# Reshaping a minibinder against a UspA domain protein

A single tryptophan stands out at this site, set in a strand among loops and helices. The target is a UspA domain-containing protein from Frankiaceae, and the binder is a 65-residue helical miniprotein. All structures and binding effects here are computational predictions, with no experimental measurements behind them.

Target sequence: MDDRVRILVGVDGSSSSETALRWALREAALWAATASPSGTDHREKSIVTVLLAWTADHMPSGGPHTARVFDHDGLVRMGTQTLERSVRRVGASVPGVELRQLIVHDEPVAALVRAARDADVIVVGERGLGPLRRDTAGSISQGLADHAPVPVVITRPPAMEGTGGNMNAGCLTCDRRPVVVGVDSSDSSLCALRWAARAAAVRRVPLRVVHAWGCDEPVGGDAHATSGGARTRRAREIIDYAVTFGLDDDIDVTLEPIVSSEPAIRALLRASRDAQLLVLGSRGLSGMARLTYGSVSHQCLLFGTSDLAVVRTLHRLPS

Starting binder: MSFYLRVYLKLLVLVLVQELGEEKVRETIKEFKEYLKENGYLEEEEEDDFDEVFEELLEEFMSAR

Predicted starting complex, target first:
Amino acid sequence: MDDRVRILVGVDGSSSSETALRWALREAALWAATASPSGTDHREKSIVTVLLAWTADHMPSGGPHTARVFDHDGLVRMGTQTLERSVRRVGASVPGVELRQLIVHDEPVAALVRAARDADVIVVGERGLGPLRRDTAGSISQGLADHAPVPVVITRPPAMEGTGGNMNAGCLTCDRRPVVVGVDSSDSSLCALRWAARAAAVRRVPLRVVHAWGCDEPVGGDAHATSGGARTRRAREIIDYAVTFGLDDDIDVTLEPIVSSEPAIRALLRASRDAQLLVLGSRGLSGMARLTYGSVSHQCLLFGTSDLAVVRTLHRLPS
Amino acid sequence: MSFYLRVYLKLLVLVLVQELGEEKVRETIKEFKEYLKENGYLEEEEEDDFDEVFEELLEEFMSAR
């Protein structure tokens, strides 16, 4: 909560999940560096918990060899080896960051949601955490977005620069691209704004605050276009309100408001094309963007190029 | 490479080494790798990991007979 962060990462040994692990370690390192400015004793480190979930339902079935090779302890050992190889490939020694590893016998979404009670954020790769093919990764991300008690970050394959790259050096200081957040007047968009502002502040990059009032649905005539000036001013007021009531007065971040007459999906994809992170609320944008959570977030997942964070209003509720 | 692919590979190698000589096992696994790539189960950046895991499994099972 305060100066440390607890990150939960879903890892299954795939390159997609290792991208998520790299992101998590980089994030934890950013927070660890921020925690030192006070010069106080910071005995508690930021934590990255790497979780591999497995279930018998996805194992090869039948056959006399299966029982001899894949008993429970054997599968746990294989899971441990898979995690250890990923950690070794990523190069996970980061000052101020404690790495924890968990092997869990459960479905990935259920395991991550349960473990997230002790985390501030879940991170997963854009491809799923199971035997599913790449094109079904959206079902894991959707399940987490629907059920996770904390924000969920879905990472994308890295750009070709720093290929195969060691994420330990130089690269941590190189990403100056902005963070982008979509806002309306909903509670979830205010939560998203707050989270995104903290992400931008710790990265020391600008935060682009986007409000879009366009509609994809064709309507008779273009009378809406003739009122563009008034709608633009109203859109600015919506951003100003969100900033005033969503952000702490003392947050140190450069804000870049963007208003758009385009539909929310198109405006967000365009504004985030050169961004390192796009942040959205879990619930739909205002009545102008009458899309359910799954529609806007899902299309941004399918067609966007930046990492995606989805923030719920109910994250970390007292129990 | 994913945990489940690693599980499948281990089972396959175990079975193959009981029936075939090393050279034929390697040939068969090479064909399996191409199948995985064509069907999207193995990404290009995961190929070196696949090869390393296969060599470890082959060494394990051949030394155990």
């Amino acid at each position: 909560m305060d100066d440390r962060v607890r990150i939960l990462v879903g890892v299954d040994g795939s390159s997609s999940s290792e991208t998520a692990l790299r992101w998590a370690l980089r994030e934890a390192a950013l927070w660890a560096a921020t925690a030192s400015p006070s010069g106080t004793d910071h005995r508690e480190k930021s934590i990255v918990t790497v979780l591999l979930a497995w279930t018998a339902d996805h194992m090869p079935s039948g056959g006399p060899h299966t029982a001899r090779v894949f008993d429970h302890d054997g599968l746990v050992r294989m899971g441990t080896q898979t995690l250890e190889r990923s950690v070794r490939r990523v190069g996970a020694s980061v000052p101020g960051v404690e790495l924890r590893q968990l092997i869990v016998h459960d479905e990935p979404v259920a395991a991550l949601v349960r473990a997230a009670r002790d985390a501030d954020v879940i991170v997963v790769g854009e491809r799923g955490l199971g035997p599913l093919r790449r094109d079904t990764a959206g079902s894991i991300s959707q399940g987490l977005a629907d059920h996770a008690p904390v924000p969920v970050v879905i990472t994308r394959p890295p750009a070709m620069e720093g290929t195969g790259g060691n994420m330990n050096a130089g690269c941590l200081t190189c990403d100056r691209r902005p963070v982008v957040v979509g806002v309306d007047s909903s509670d979830s968009s205010l939560c998203a704004l707050r989270w995104a502002a903290r992400a931008a502040a710790v990265r020391r990059v600008p935060l682009r605050v986007v409000h879009a009032w366009g509609c994809d649905e064709p309507v008779g005539g273009d009378a809406h276009a003739t009122s563009g000036g008034a709608r633009t001013r109203r859109a600015r007021e919506i951003i100003d309100y969100a900033v005033t009531f969503g952000l702490d007065d003392d947050i140190d971040v450069t804000l870049e408001p963007i208003v758009s007459s385009e539909p929310a999906i198109r405006a967000l994809l365009r504004a985030s094309r050169d961004a390192q992170l796009l942040v959205l609320g879990s619930r739909g944008l205002s009545g102008m963007a009458r899309l359910t959570y799954g529609s806007v977030s899902h299309q941004c997942l399918l067609f966007g190029t930046s990492d995606l964070a989805v923030v719920r209003t109910l994250h970390r509720l007292p129990s | 490479m994913s945990f489940y692919l690693r599980v499948y590979l281990k089972l396959l190698v175990l079975v193959l080494v009981q029936e075939l000589g090393e050279e034929k096992v390697r040939e068969t696994i090479k064909e399996f790798k191409e199948y995985l790539k064509e069907n999207g189960y193995l990404e290009e950046e995961e190929e070196d990991d696949f090869d390393e895991v296969f060599e470890e499994l082959l060494e394990e099972f051949m030394s155990a007979r």

The tryptophan is the target's W54, and the binder's F3 rests against it. Every replacement is made in the binder, and each variant is compared with the incumbent, the best design so far.

## Y4R/E43D/E46L/D49A

Problem: The binder's Y4 hydrogen-bonds to the backbone of target T55 and packs against H58, M59, G130 and P131. Its E43 pairs with target R127, E46 bonds to S15, and D49 pairs with R85 and R89. What does Y4R/E43D/E46L/D49A do?

Solution: The variant scores far below the starting design, and the model cannot place it reliably. Losing an aromatic ring and two negative charges may be too much at once, but no single replacement can be blamed.

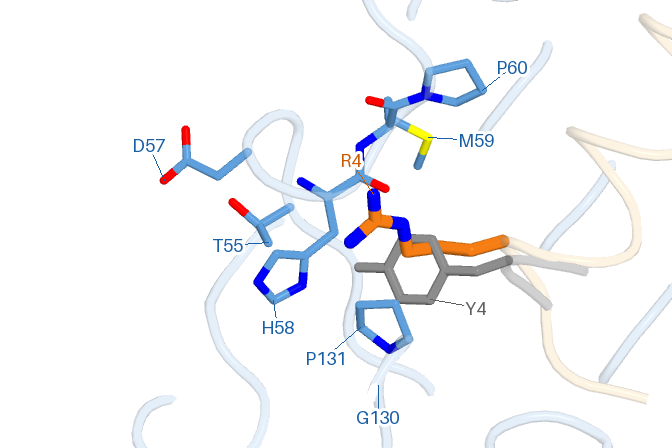
Y4R is overlaid on the earlier pose near target T55, H58, M59 and P131, with the old side chain gray, the new one orange and target residues blue. In every panel, a dashed line is a polar contact in that particular model; some don't hold up in repeat predictions, and the text doesn't count them.

## R6Q

Problem: In the binder's first helix, R6 lies against target M78 and bonds to Q81, close to the positive R85. How does R6Q compare?

Solution: The modelled interaction gets stronger, and this variant becomes the incumbent. Q6 hydrogen-bonds to target T82 and R85, while the binder's E52 switches its salt bridge from R85 to R88. A neutral amide probably suits this spot because it can accept a hydrogen bond from the arginine that R6 would repel.

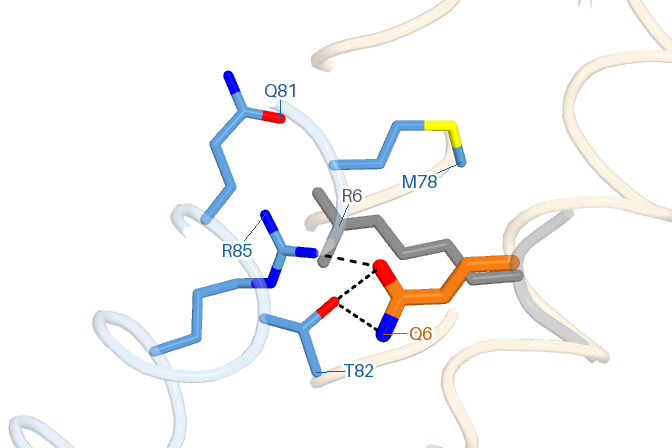
R6Q is shown with target M78, Q81, T82 and R85.

## S2N/L11F/L14M

Problem: The binder's S2 only grazes target D12, G13, S14 and L132. In the first helix, L11 meets target H65 and F70, and L14 meets H65. What follows from S2N/L11F/L14M?

Solution: This variant scores above the incumbent, and all three replacements are kept. N2 bonds to target D12 and the G130 backbone. F11 lies against target P60, T66 and F70, and M14 against T66 and V69. The binder's Y8 also gains a bond to the backbone of target H58. Polar anchoring and fuller hydrophobic packing could both contribute.

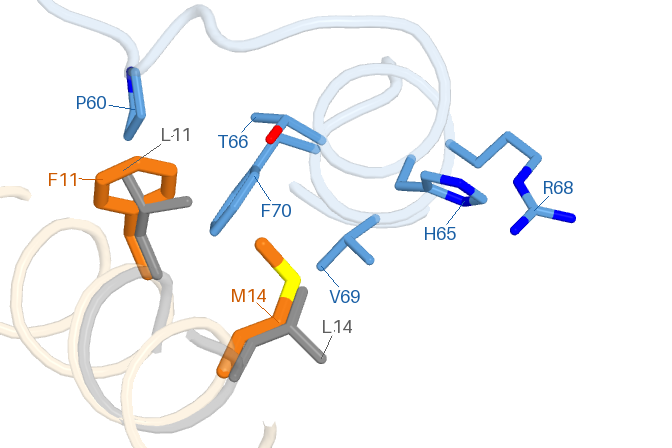
L11F and L14M appear with target P60, H65, T66, V69 and F70.

## Y41W

Problem: Y41, in a binder loop, brushes target L132 and R134. What is the effect of Y41W?

Solution: The variant scores about level with the incumbent, which stays. W41 rests on target R133, a peripheral contact that seems to add little.

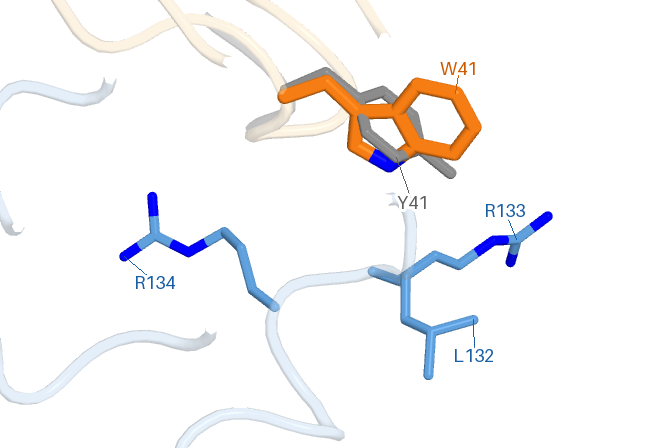
Y41W is drawn beside target L132, R133 and R134.

## M1D/Y4S/E43T/E45T

Problem: The binder's M1 makes a backbone hydrogen bond with target G13, and Y4 bonds to T55 amid W54, H58, M59, G130 and P131. Its E43 pairs with target R127 and R134, and E45 touches S15. How does M1D/Y4S/E43T/E45T fare?

Solution: By the model, it is far less likely to bind, and no trustworthy pose emerges. Serine cannot fill a tyrosine's space and threonine cannot form salt bridges, so several losses may compound.

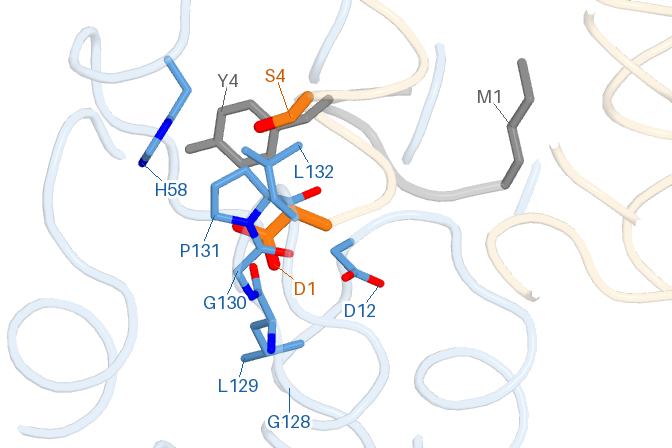
Y4S and M1D are overlaid on the earlier pose near target D12, H58, G130 and P131.

## V7S

Problem: V7, in the binder's first helix, sits among target M59, P60, F70 and M78. What happens with V7S?

Solution: The modelled interaction gets much weaker. The binder adopts a different pose, in which S7 has no lasting contact with the target. Valine likely plugs this hydrophobic patch, whereas a small hydroxyl group would leave a gap and give up water with little in return.

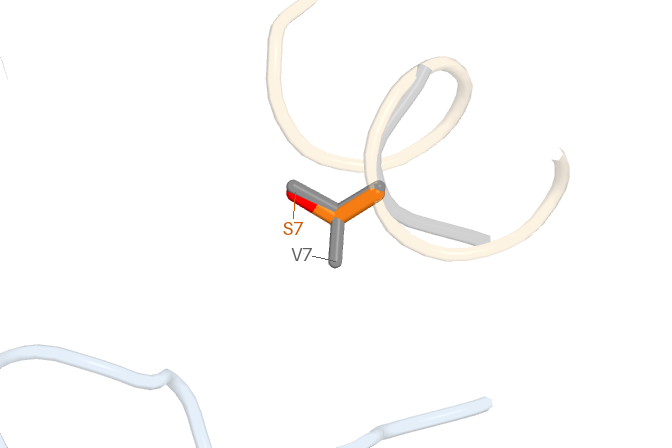
V7S is shown with the old binder laid onto the new pose and no target residue near enough to draw.

## V13T/L36A/Y41W/L57F

Problem: The binder's V13, L36 and L57, one in each helix, make no consistent target contact, and Y41 skims target L132 and R134. Where does V13T/L36A/Y41W/L57F stand?

Solution: The variant is more likely to bind, by the model, and becomes the incumbent. W41 now packs against target L132, as do the binder's N2 and Y4. F57 just reaches target M78, while T13 and A36 stay out of contact. Y41W alone made little difference, so the other replacements or the combination presumably matter, perhaps by adjusting how the helices sit. The contacts do not settle this.

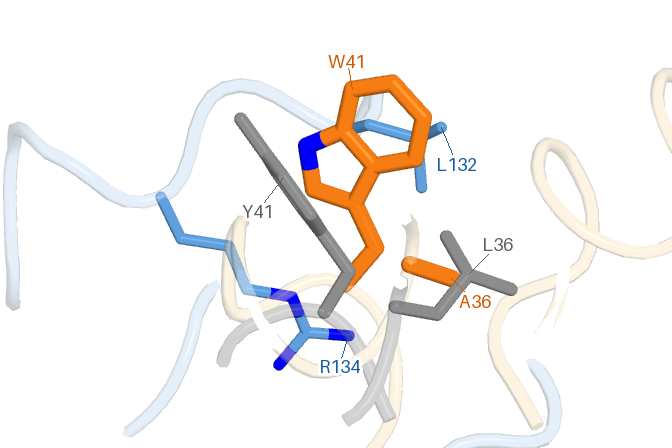
Y41W and L36A are shown with target L132 and R134.

## W41L

Problem: The binder's W41 leans on target L132. What does W41L change?

Solution: The modelled interaction is essentially unchanged, and the incumbent keeps W41. L41 only grazes target R133, and the binder's Y4 loses its contact with L132. A large ring at position 41 appears dispensable.

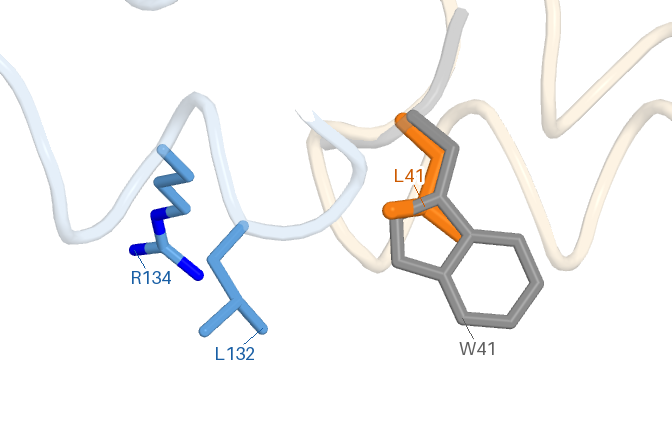
W41L appears beside target L132 and R134.

## Y4L/L5S/E43G/E46K

Problem: The binder's Y4 bonds to target T55 and packs against M59, G130, P131 and L132, and L5 also touches L132. Its E43 pairs with target R127, and E46 bonds to S15. What comes of Y4L/L5S/E43G/E46K?

Solution: It scores far below the incumbent, with no dependable placement. Leucine lacks tyrosine's hydroxyl, serine offers less hydrophobic surface, and the acidic pair gives way to a net positive charge near target arginines. Any of these could be responsible.

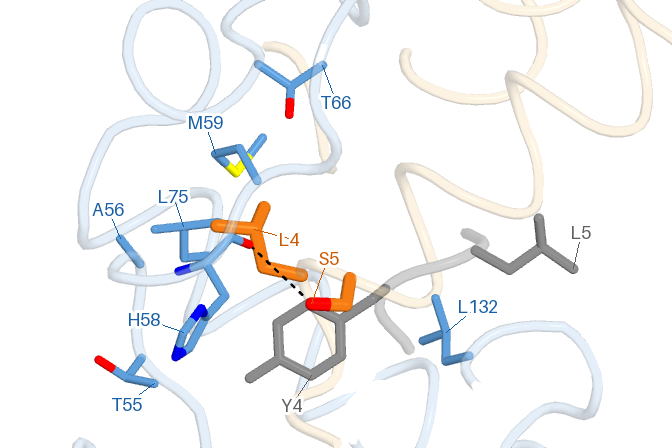
Y4L and L5S are overlaid on the earlier pose near target T55, H58, M59 and L132.

## N2S/L5M/M14E

Problem: The binder's N2 bonds to target D12 and the G130 backbone. Both N2 and L5 touch target L132, and M14 covers V69. How does the model respond to N2S/L5M/M14E?

Solution: The modelled interaction weakens sharply. S2 makes neither hydrogen bond, M5 hardly reaches target L132, and E14 has no stable contact. Serine may be too short to bridge the two target loops, and a charged group is a poor partner for valine, though these effects cannot be separated.

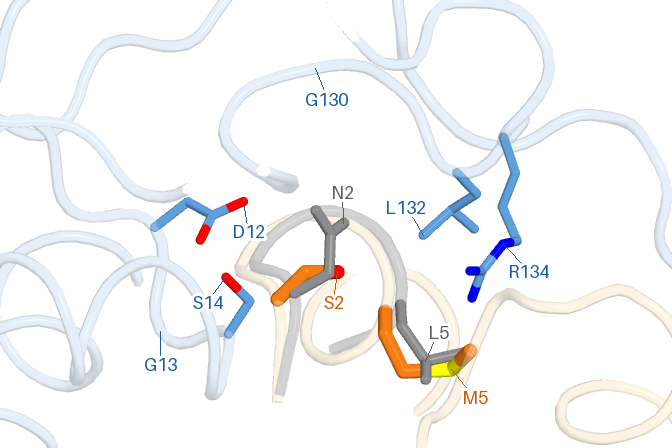
N2S and L5M are drawn with target D12, G13, S14, G130 and L132.

## N2W/W41D/D49Y

Problem: The binder's N2 links target D12 and G130, W41 rests on L132, and D49, in the third helix, pairs with R89. What is the result of N2W/W41D/D49Y?

Solution: This variant is much less likely to bind, by the model. Yet W2 keeps the bonds to target D12 and G130, D41 pairs with R133, and Y49 lies on R85. The R89 salt bridge disappears, as do the contacts of binder Y4, Q6 and V7 with target L132, R85 and P60, respectively. The bulkier side chains may nudge the first helix out of place, but the contacts only partly explain so large a drop.

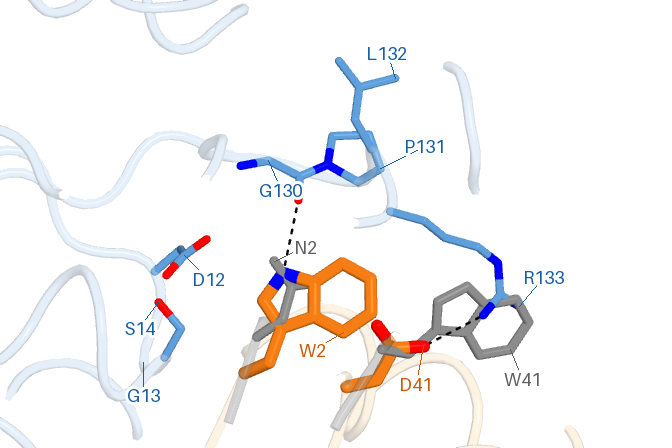
N2W and W41D are shown with target D12, G130, P131, L132 and R133.

## E46I

Problem: E46, in the binder's third helix, hydrogen-bonds to both the side chain and the backbone of target S15. What does E46I do?

Solution: The variant scores below the incumbent. I46 packs against target S14 and R89, and the binder's E43 bonds to S15 while losing its salt bridge with R127. The bonds from binder N2 to target G130 and from E45 to S15 also go. Isoleucine cannot accept hydrogen bonds, which likely unsettles this polar network.

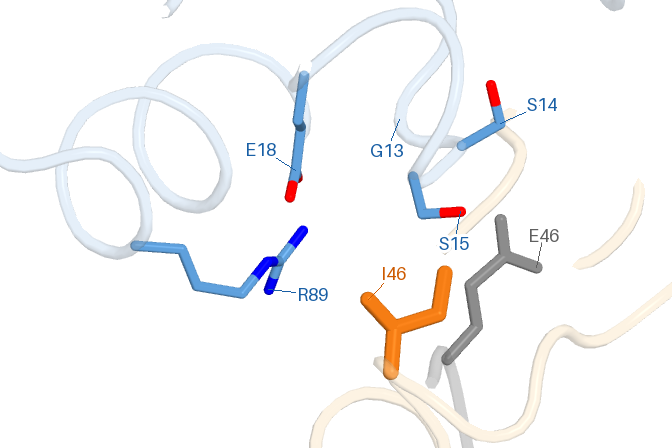
E46I is drawn with target S14, S15 and R89.

## Y8M/N39Q/W41L

Problem: The binder's Y8 bonds to the backbone of target H58 and touches P60 and L132. Its loop residue N39 has no regular partner, and W41 meets target L132. How does Y8M/N39Q/W41L compare?

Solution: It is about as likely to bind as the incumbent, by the model, and is not adopted. M8 and Q39 hold no persistent contact, and L41 only brushes target R133. The Y8 contacts look substantial but seem to contribute little.

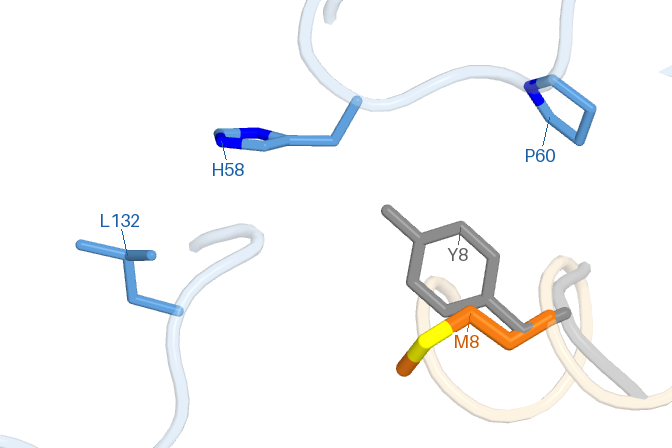
Y8M appears with target H58, P60 and L132.

## Y4D/Q6E/E43Y/E46K

Problem: The binder's Y4 bonds to target T55 beside M59 and P131, and Q6 bonds to T82 and R85. Its E43 pairs with target R127, and E46 holds S15. What happens with Y4D/Q6E/E43Y/E46K?

Solution: The modelled interaction becomes far weaker, and the binder's position is uncertain. Putting a charge in a largely nonpolar recess while removing both glutamates is a plausible cause. Q6E cannot be judged separately.

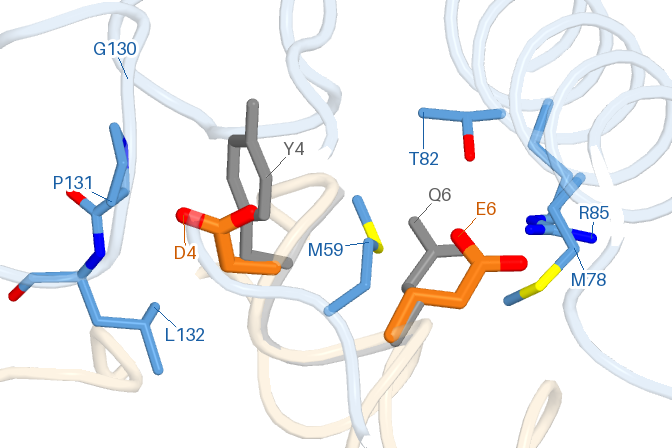
Y4D and Q6E are overlaid on the earlier pose near target M59, T82, R85 and P131.

## What this target wants from a binder

The best design carries S2N/R6Q/L11F/V13T/L14M/L36A/Y41W/L57F. It scores far above the starting design, and its interface is predicted with confidence.

Final binder: MNFYLQVYLKFLTMVLVQELGEEKVRETIKEFKEYAKENGWLEEEEEDDFDEVFEEFLEEFMSAR

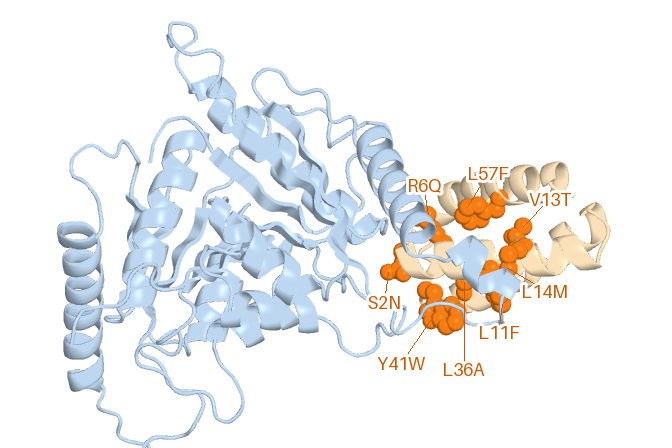
The final complex shows the target in pale blue, the binder in pale orange and the side chains that differ from the start as orange spheres.

The predictions favor a first helix with a hydrophobic face. The binder's F3 meets target L52, W54 and M78, V7 sits among M59, P60, F70 and M78, and F11 and M14 extend the packing to T66 and V69. V7 has direct support from a single replacement, whereas F3 is never varied and F11 and M14 arrive in combination.

Around that face, they favor hydrogen-bonding side chains: the binder's Q6 by target T82 and R85, E46 at S15 and, less certainly, N2 between D12 and G130. Binder Y4 and E43 look worth keeping, since every variant that replaces them loses a reliable pose, although they always change together and alongside other residues. The binder's D49 and E56 complement target R89 and R85.

Binder position 41 appears tolerant, as does position 8 in its one test. The predictions argue against a positive charge at binder position 6, a small polar residue at 7, a hydrophobic one at 46, and stripping away the acidic residues that face the target's arginines.